# Antibody Fv variants against the multiple antibiotic resistance protein MarR

The target was the multiple antibiotic resistance protein MarR from Alphaproteobacteria.

Target sequence: MANDTIADYLVYQVARAHRRLHGELDDLLQEEGVQVEHWRVLDILSDGRGRSMGELASLVLMNHPALTKMLDKMVSNALVHRLPDINDARRVLVFITESGRALHDRIKEAVDAHDEALNRKLGKRDVARLKQILDTLDHAN

Starting Fv, with heavy (HC) and light (LC) chains each numbered sequentially: VH: QVQLVQSGAEVKKPGASVKVSCKASGYNFTNYNMNWVRQAPGQGLEWMGEIYAGPYGIYYDEKFQGRVTMTRDTSISTAYMELSRLRSDDTAVYYCARLSYDYDSSLAYWGQGTTVTVSS VL: DIQMTQSPSFLSASVGDRVTITCRASQSVDTELAWYQQKPEKAPKRLIYKASNLDSGVPSRFSGSGSGTEFTLTISSLQPEDFATYYCQQGWTRTTTFGQGTKLEIK

In silico complex, binder last:
């Protein structure tokens, strides 16, 4: 069947789903004064490892200029800090602070509960299939 | 500690409706789905549906679609299940139950049950 | 819907016996299988979640195993308080389903 409207196109459907899911998580986090991307930075850094700007940009799904601006604000709020890489002084790594970890831990339960409710709404079998399809789309042959 | 306390037993005639309440305590009510399960005398457990946390809505098992309504009042941490157009084979104990944590789909916490008897 | 079939439906055993109850799913449920114990006029109590994880406060004589379509609940040394009906439950799909139950009598 031909696609009769823009809503029939897969790319449009994926974009619309992302917009809805991102907005729902943003609304959840608004009570804590945190955006989805702030949460992603905190969660990625919560393992205690430092990350470069390039690593973070890829993982947070942000371009470098936008990430730099956001990180500057997070540094000024004492949520993260920058240190030279021990192994390469020309390289700067971003680390979570104790205050950043406290914020992360405070909101993690609500974020996990939200994701669990979404998994239940779709059913675990269908979520597993969807994740496989999304992984296929992310990996070119 | 998680507690689920249900309303008392009901006796109804065929064609009536019943509304069972389940008051929750010991956890953040809005973060967890509520399930309803029934058990006819001498029979097994039958899942009726689930009201999701947050804005995600409700899912009813096909067998009950059109007769069951699940709601909740977050201001008093109470979930409700209403079954309409009752028949004698709706005689059962009705349970509310809550999922556990850690992406587990099983029912860790149960109410004490509400006996509904439908007789002419 | 995924059908869950338990066997046996009824079991009589002596204190000290090893008891095994099986649960078969009509389609794979991965490891999303739980076991419940229900005593007369009481709500069900979860024993096992995700096929093999023992719930807190459940005696170590209970164990669960399996994945996909075949699952077992084992009681290694039956005690008088284990008289009950046992149910399996799958949580893999949006519609969750229970097995029909296994009534365990102690001789």
């Amino acid at each position: 069947m031909a696609n009769d409207t823009i809503a029939d196109y897969l790319v449009y459907q994926v974009a619309r789903a992302h917009r809805r899911l991102h907005g729902e998580l943003d609304d959840l986090l608004q009570e804590e004064g945190v955006q989805v991307e702030h949460w992603r930075v905190l969660d990625i850094l919560s393992d205690g490892r430092g990350r470069s700007m390039g690593e973070l940009a890829s993982l947070v799904l942000m371009n470098h200029p936008a990430l730099t601006k956001m990180l500057d604000k997070m540094v000024s709020n004492a949520l993260v800090h920058r240190l030279p890489d021990i192994n390469d002084a020309r390289r700067v790594l971003v680390f979570i602070t104790e205050s950043g970890r406290a914020l992360h831990d405070r909101i993690k339960e609500a974020v996990d509960a939200h994701d669990e409710a979404l998994n239940r709404k779709l059913g675990k079998r269908d979520v597993a299939r969807l994740k496989q399809i999304l992984d296929t789309l992310d990996h070119a042959n | 500690q998680v507690q689920l306390v249900q309303s008392g037993a009901e006796v109804k005639k065929p064609g009536a409706s019943v509304k069972v309440s389940c008051k929750a305590s010991g956890y953040n009510f809005t973060n967890y789905n509520m399930n309803w399960v029934r058990q006819a005398p001498g029979q097994g457990l039958e899942w009726m549906g689930e009201i999701y946390a947050g804005p995600y809505g409700i899912y009813y098992d096909e067998k009950f679609q059109g007769r069951v309504t699940m709601t909740r009042d977050t201001s008093i941490s109470t979930a409700y299940m209403e079954l309409s157009r009752l028949r004698s084979d709706d005689t059962a104990v009705y349970y509310c139950a809550r999922l556990s944590y850690d992406y587990d789909s099983s029912l860790a916490y149960w109410g004490q049950g509400t006996t509904v008897t439908v007789s002419s | 819907d995924i059908q869950m079939t338990q066997s046996p439906s009824f079991l009589s055993a002596s204190v000290g016996d090893r008891v095994t109850i099986t649960c078969r799913a009509s389609q794979s449920v991965d490891t999303e299988l739980a076991w419940y114990q229900q005593k007369p006029e009481k709500a069900p109590k979860r024993l096992i979640y995700k096929a093999s994880n023992l719930d807190s406060g459940v005696p170590s004589r209970f164990s669960g195993s399996g994945s996909g379509t075949e699952f077992t609940l084992t009681i290694s040394s039956l005690q008088p308080e284990d008289f009950a009906t046992y149910y399996c439950q799958q949580g893999w799909t949006r519609t969750t389903t229970f097995g029909q139950g296994t009534k365990l009598e102690i001789k």

All structures and binding outcomes described here were computed rather than measured.

## The CDR-H3 and CDR-L1 contacts

The first step combined HC Y101H/LC E32W. HC Y101 lay against MarR E109, while LC E32 rested on MarR K124 and formed a salt bridge with it. With these replacements, predicted affinity fell sharply, and the starting design remained the running best. The variant could not be placed reliably on the target. Losing the salt bridge was a plausible cause, but the two effects could not be separated.

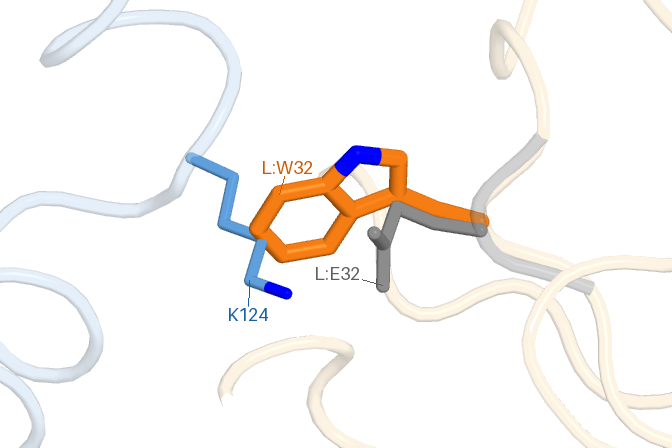
LC E32W beside MarR K124, overlaid on the earlier design's pose, with the old side chain gray, the new one orange and the target blue. The close-ups each come from a single predicted structure, whose polar contacts are dashed; the text follows the consensus of the predictions, so the two can differ.

## CDR-H2 and CDR-H1 along the helix

The next step was HC Y56L. The tyrosine hydrogen-bonded to MarR H114 and sat against H114, A117 and K121. The mutant was expected to bind more avidly than the running best, and took its place. Leucine nestled against MarR H114, A117 and L118, with a backbone hydrogen bond to K121, and HC Y101 picked up MarR A113. A compact aliphatic side chain apparently fitted this partly nonpolar stretch of helix well enough to outweigh the lost bond to H114.

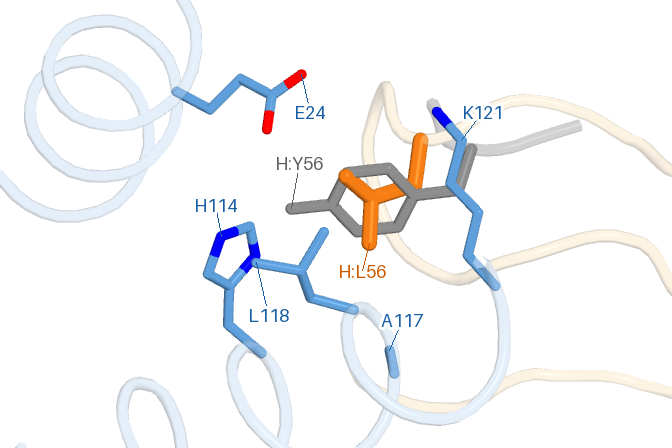
HC Y56L among MarR H114, A117, L118 and K121.

HC N31L then replaced an asparagine that touched MarR A110. In the prediction, this variant engaged the target more strongly than the running best did, and it was carried forward. Leucine kept the contact with MarR A110 and also reached E109. An alanine methyl group and the carbon stem of a glutamate probably made better company for a hydrocarbon than for an amide.

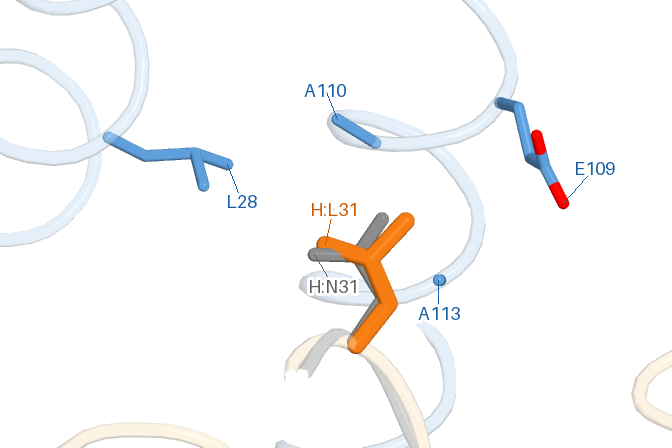
HC N31L with MarR L28, E109, A110 and A113.

## The heavy chain around MarR E116 and R120

HC Y103W enlarged a residue that was then making backbone hydrogen bonds to MarR E116 and K124. Computed affinity held about steady, and the tyrosine stayed. Tryptophan preserved both bonds and spread over MarR D112, D115 and E116. The extra surface seemed to buy little, perhaps because covering acidic groups costs them some hydration.

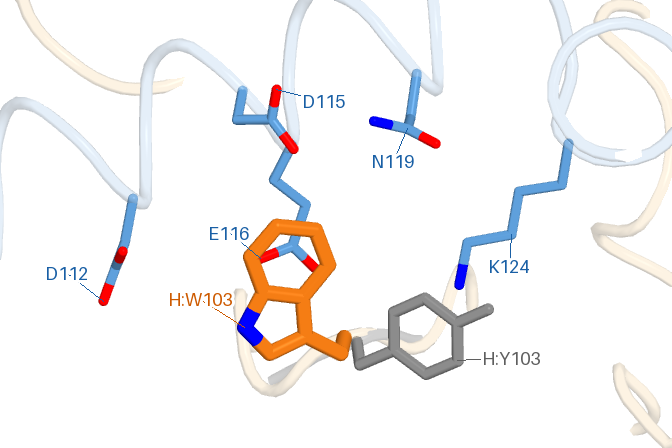
HC Y103W with MarR D112, D115, E116, N119 and K124.

HC L99Q put an amide where leucine had leaned on MarR R120. The mutant was predicted to bind far less avidly than the running best and was dropped. No dependable binding geometry emerged, so there were no new contacts to inspect. The likely reading was that the arginine needed a nonpolar neighbour here, and that glutamine was costly to bury.

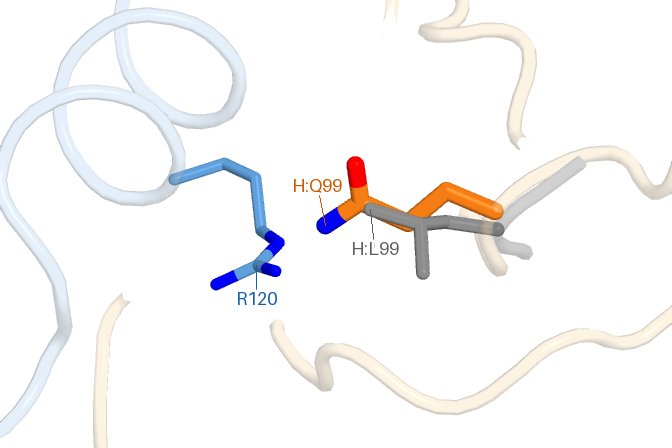
HC L99Q beside MarR R120, superimposed on the earlier design's pose.

HC Y52R exchanged a ring that lay against MarR R120 and K121. As modelled, this variant engaged the target much less strongly than the running best did, and it was set aside. Its position on MarR was uncertain. Presumably the new positive charge was repelled by the two basic residues, which had also lost their aromatic support.

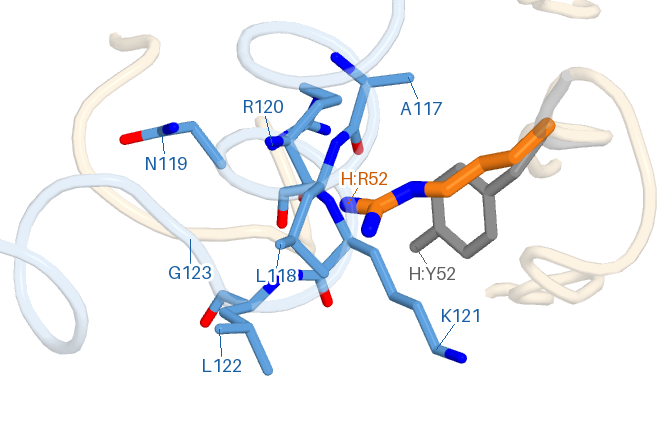
HC Y52R overlaid on the earlier design's pose, with MarR A117 through G123.

## The light chain at MarR K124 and R125

The following step paired LC E32R/T93Y. LC E32 held the salt bridge to MarR K124, while LC T93 touched MarR R125 and made a backbone hydrogen bond to R120. Predicted affinity dropped steeply, and neither replacement was kept. The complex had no trustworthy arrangement. Charge reversal beside the lysine was an obvious suspect, although the bulky tyrosine could also have contributed.

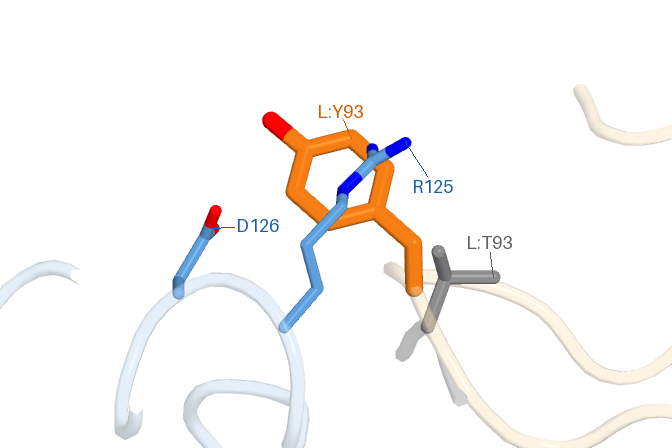
LC T93Y near MarR R125 and D126, with the variant superimposed on the earlier design's pose.

LC E32P changed only the glutamate paired with MarR K124. This mutant was expected to bind far less avidly than the running best and was discarded. It too lacked a reliable placement. Proline removed the charge and may also have distorted the loop, so either explanation remained open.

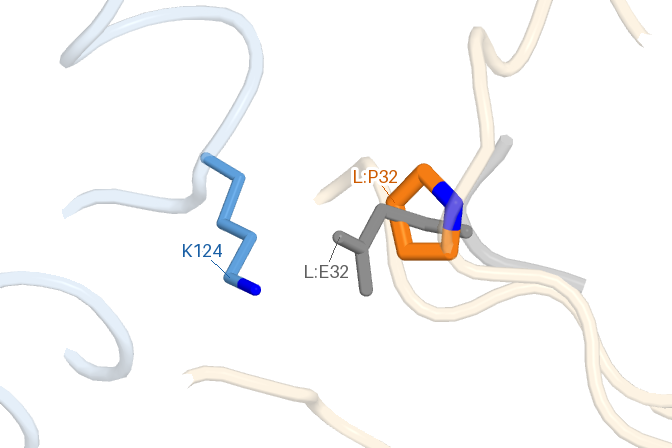
LC E32P beside MarR K124, laid over the earlier design's pose.

LC E32Q swapped the carboxylate facing MarR K124 for an amide of nearly the same shape. In the computation, the variant engaged the target much less strongly than the running best did, so glutamate stayed. Again no convincing complex formed. Since even this conservative replacement failed, the negative charge itself was probably what mattered, consistent with the tryptophan, arginine and proline variants.

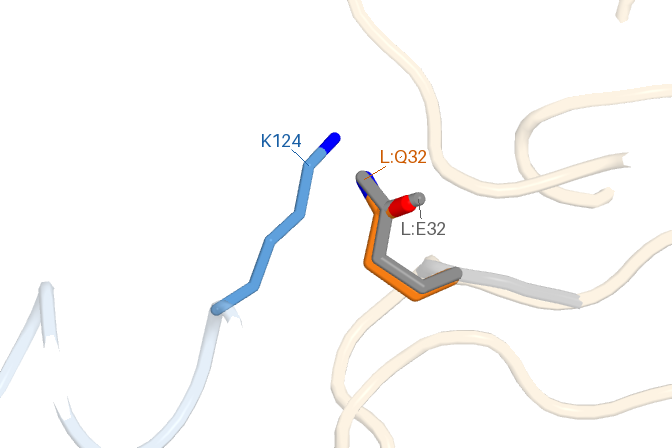
LC E32Q and MarR K124, shown in the earlier design's pose.

## CDR-H3 and CDR-L3

HC Y103E put an acid at the position with backbone hydrogen bonds to MarR E116 and K124. Modelled affinity was essentially unchanged, and the running best stood. Glutamate kept only the bond to K124, and HC L31 lost touch with MarR E109. The tolerance suggested that this side chain contributed little in that design, though the contacts did not explain why the losses went unpenalized.

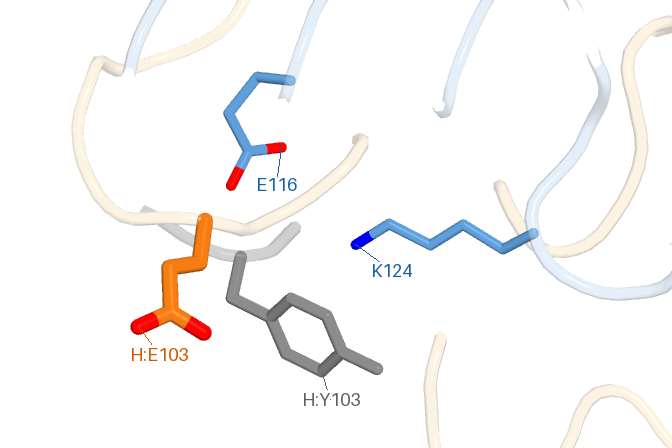
HC Y103E with MarR E116 and K124.

Next came HC S100G/LC T96I. The serine had no persistent contact with the target, and the threonine only grazed MarR R120. The double mutant was predicted to bind far more avidly than the running best, and both replacements were carried forward. LC I96 now sat against MarR R120, while HC G100 still made no lasting contact. HC Y103 settled onto MarR D115 and N119, and HC Y101 came away from A113 and E116. Isoleucine may have completed a nonpolar wall around the arginine, and glycine may have let CDR-H3 rearrange, but neither was tested alone.

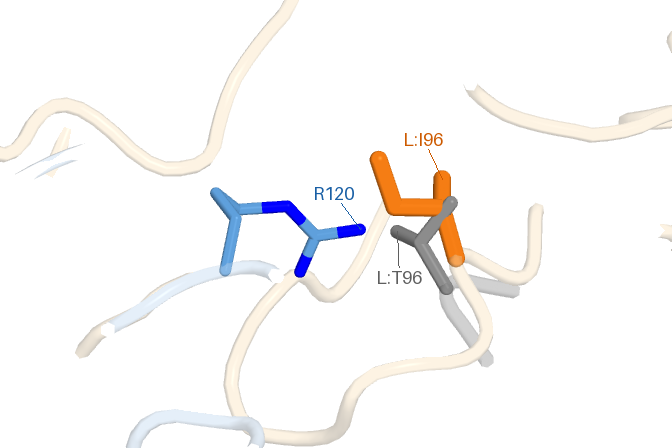
LC T96I beside MarR R120.

LC T93D replaced the threonine that rested on MarR R125 and shared a backbone hydrogen bond with R120. The variant was computed to engage the target about as strongly as the running best did, and was not adopted. Aspartate retained the backbone bond but left R125, and LC R94 lost its contact with MarR K121. No new salt bridge appeared, so simply placing an acid near an arginine seemed insufficient for a gain.

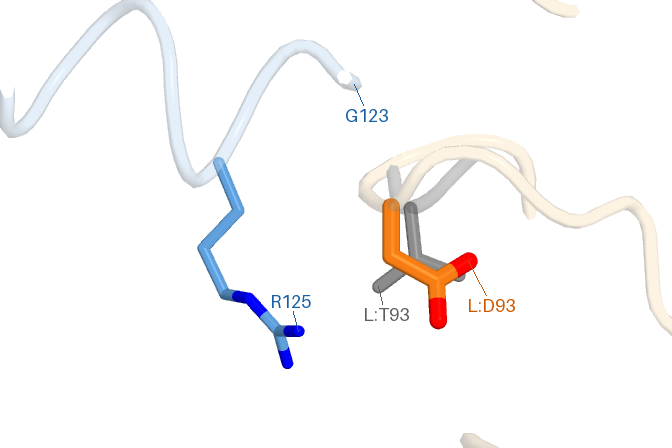
LC T93D with MarR G123 and R125.

## The heavy-chain tyrosines

HC Y52E brought an acid to the site where the ring met MarR R120 and K121. With this replacement, predicted affinity fell a long way, and the tyrosine was retained. Glutamate touched only K121. HC N33 lost MarR A117, HC L56 no longer lay against H114 or K121, and the positive LC R94 ended up close to MarR R120. A new backbone hydrogen bond between HC D102 and MarR E116 did not compensate. With both charges now disfavored, the position appeared to need the ring's packing surface more than any electrostatic attraction.

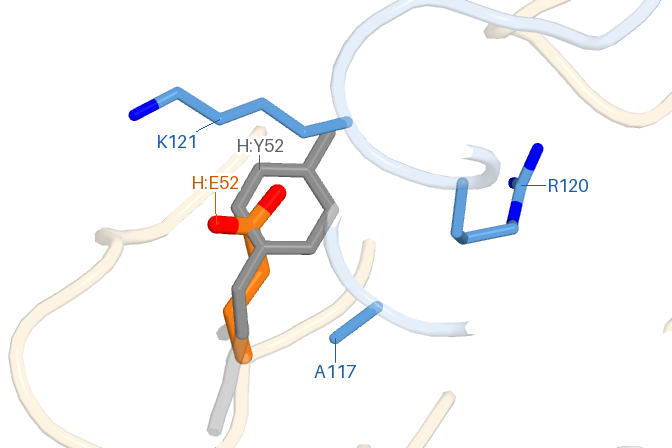
HC Y52E with MarR A117, R120 and K121.

HC Y32T/Y52W altered two rings at once. HC Y32 hydrogen-bonded to MarR E109 and touched A113, while HC Y52 supported MarR R120 and K121. The mutant was expected to bind less avidly than the running best and was not kept. Threonine made no stable contact, and tryptophan met MarR E116, A117 and R120 but not K121. HC L56 also lost its hold on MarR K121, as did HC N33 on A117. The shorter side chain, the larger ring crowding its neighbours, or both could have been responsible.

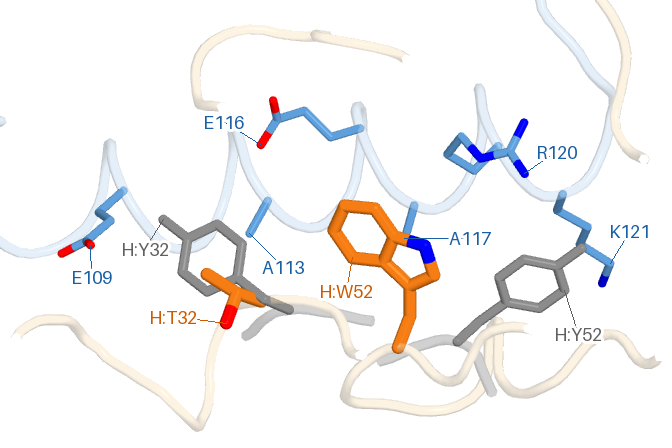
HC Y32T/Y52W with MarR E109, A113, E116, A117, R120 and K121.

HC Y103H replaced a tyrosine that by now hydrogen-bonded to MarR D115 and lay across D115, E116 and N119, with backbone bonds to E116 and K124. In the prediction, this variant engaged the target about as strongly as the running best did, and tyrosine stayed. Histidine reproduced all those contacts, and HC D102 added a backbone hydrogen bond to MarR E116. A smaller polar ring seemed able to do the same job.

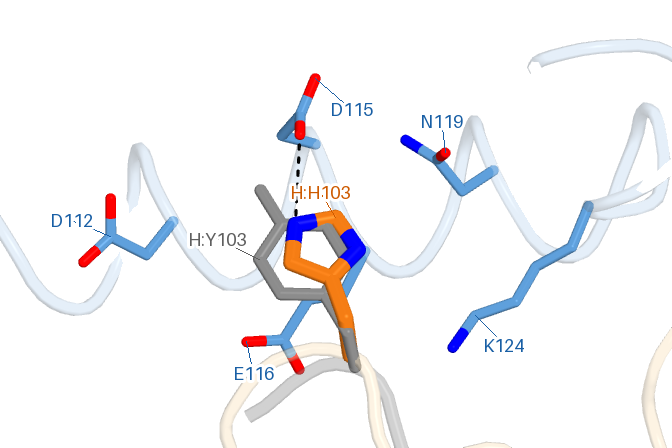
HC Y103H with MarR D112, D115, E116, N119 and K124.

HC Y103N/S105W changed that same tyrosine together with a serine that only brushed MarR K124. Computed affinity fell heavily, leaving the running best in place. Asparagine kept the backbone bonds and the contact with MarR E116 but lost D115 and N119. Tryptophan pressed against MarR N119, R120, G123 and K124, while HC N33 lifted off MarR A117 and HC L56 lost its packing against K121. Given the earlier tolerance at HC position 103, the tryptophan may have wedged the interface out of register, although neither replacement was isolated.

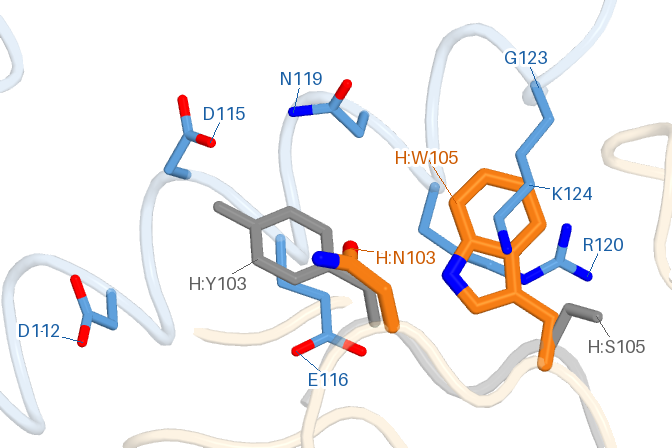
HC Y103N/S105W with MarR D115, E116, N119, R120, G123 and K124.

## The whole interface

The best design overall carried HC N31L/Y56L/S100G and LC T96I, and its predicted binding was far better than that of the starting design.

Its sequence was: VH: QVQLVQSGAEVKKPGASVKVSCKASGYNFTLYNMNWVRQAPGQGLEWMGEIYAGPLGIYYDEKFQGRVTMTRDTSISTAYMELSRLRSDDTAVYYCARLGYDYDSSLAYWGQGTTVTVSS VL: DIQMTQSPSFLSASVGDRVTITCRASQSVDTELAWYQQKPEKAPKRLIYKASNLDSGVPSRFSGSGSGTEFTLTISSLQPEDFATYYCQQGWTRTITFGQGTKLEIK

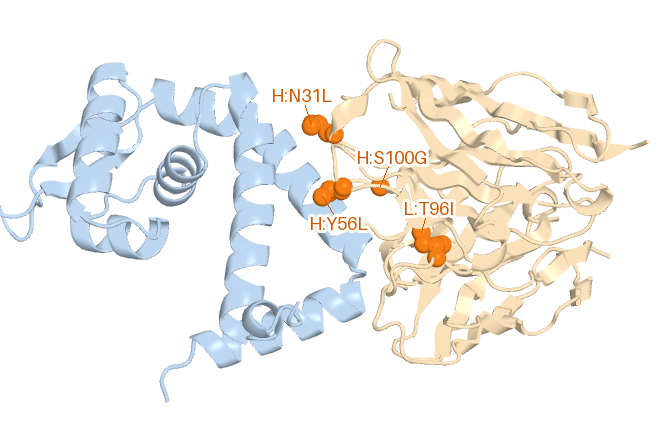
The whole final complex, with MarR pale blue, the Fv pale orange and the side chains that differ from the start as orange spheres.

The predictions favored a binder built around MarR R120 and K124. Each had an acidic partner, HC E50 for R120 and LC E32 for K124. HC E50 was never varied, but every variant lacking LC E32 fared far worse. Around MarR R120, the preference was otherwise for uncharged packing surfaces: tyrosine at HC 52, leucine at HC 99 and isoleucine at LC 96, the last tested only alongside glycine at HC 100. Along the helix from MarR E109 to K121, leucines were favored at HC 31 and 56, and the best design also kept HC Y32. LC W92, likewise never varied, held MarR K124 and R125 through packing and backbone hydrogen bonds.

HC 103 accepted tryptophan, glutamate or histidine, and LC 93 accepted aspartate, all without predicted gain. The predictions argued against removing the charge at LC 32, introducing either charge at HC 52, or putting a polar side chain at HC 99. They also gave no support to adding bulk merely to touch more of the target, since no variant with a new tryptophan improved on the running best.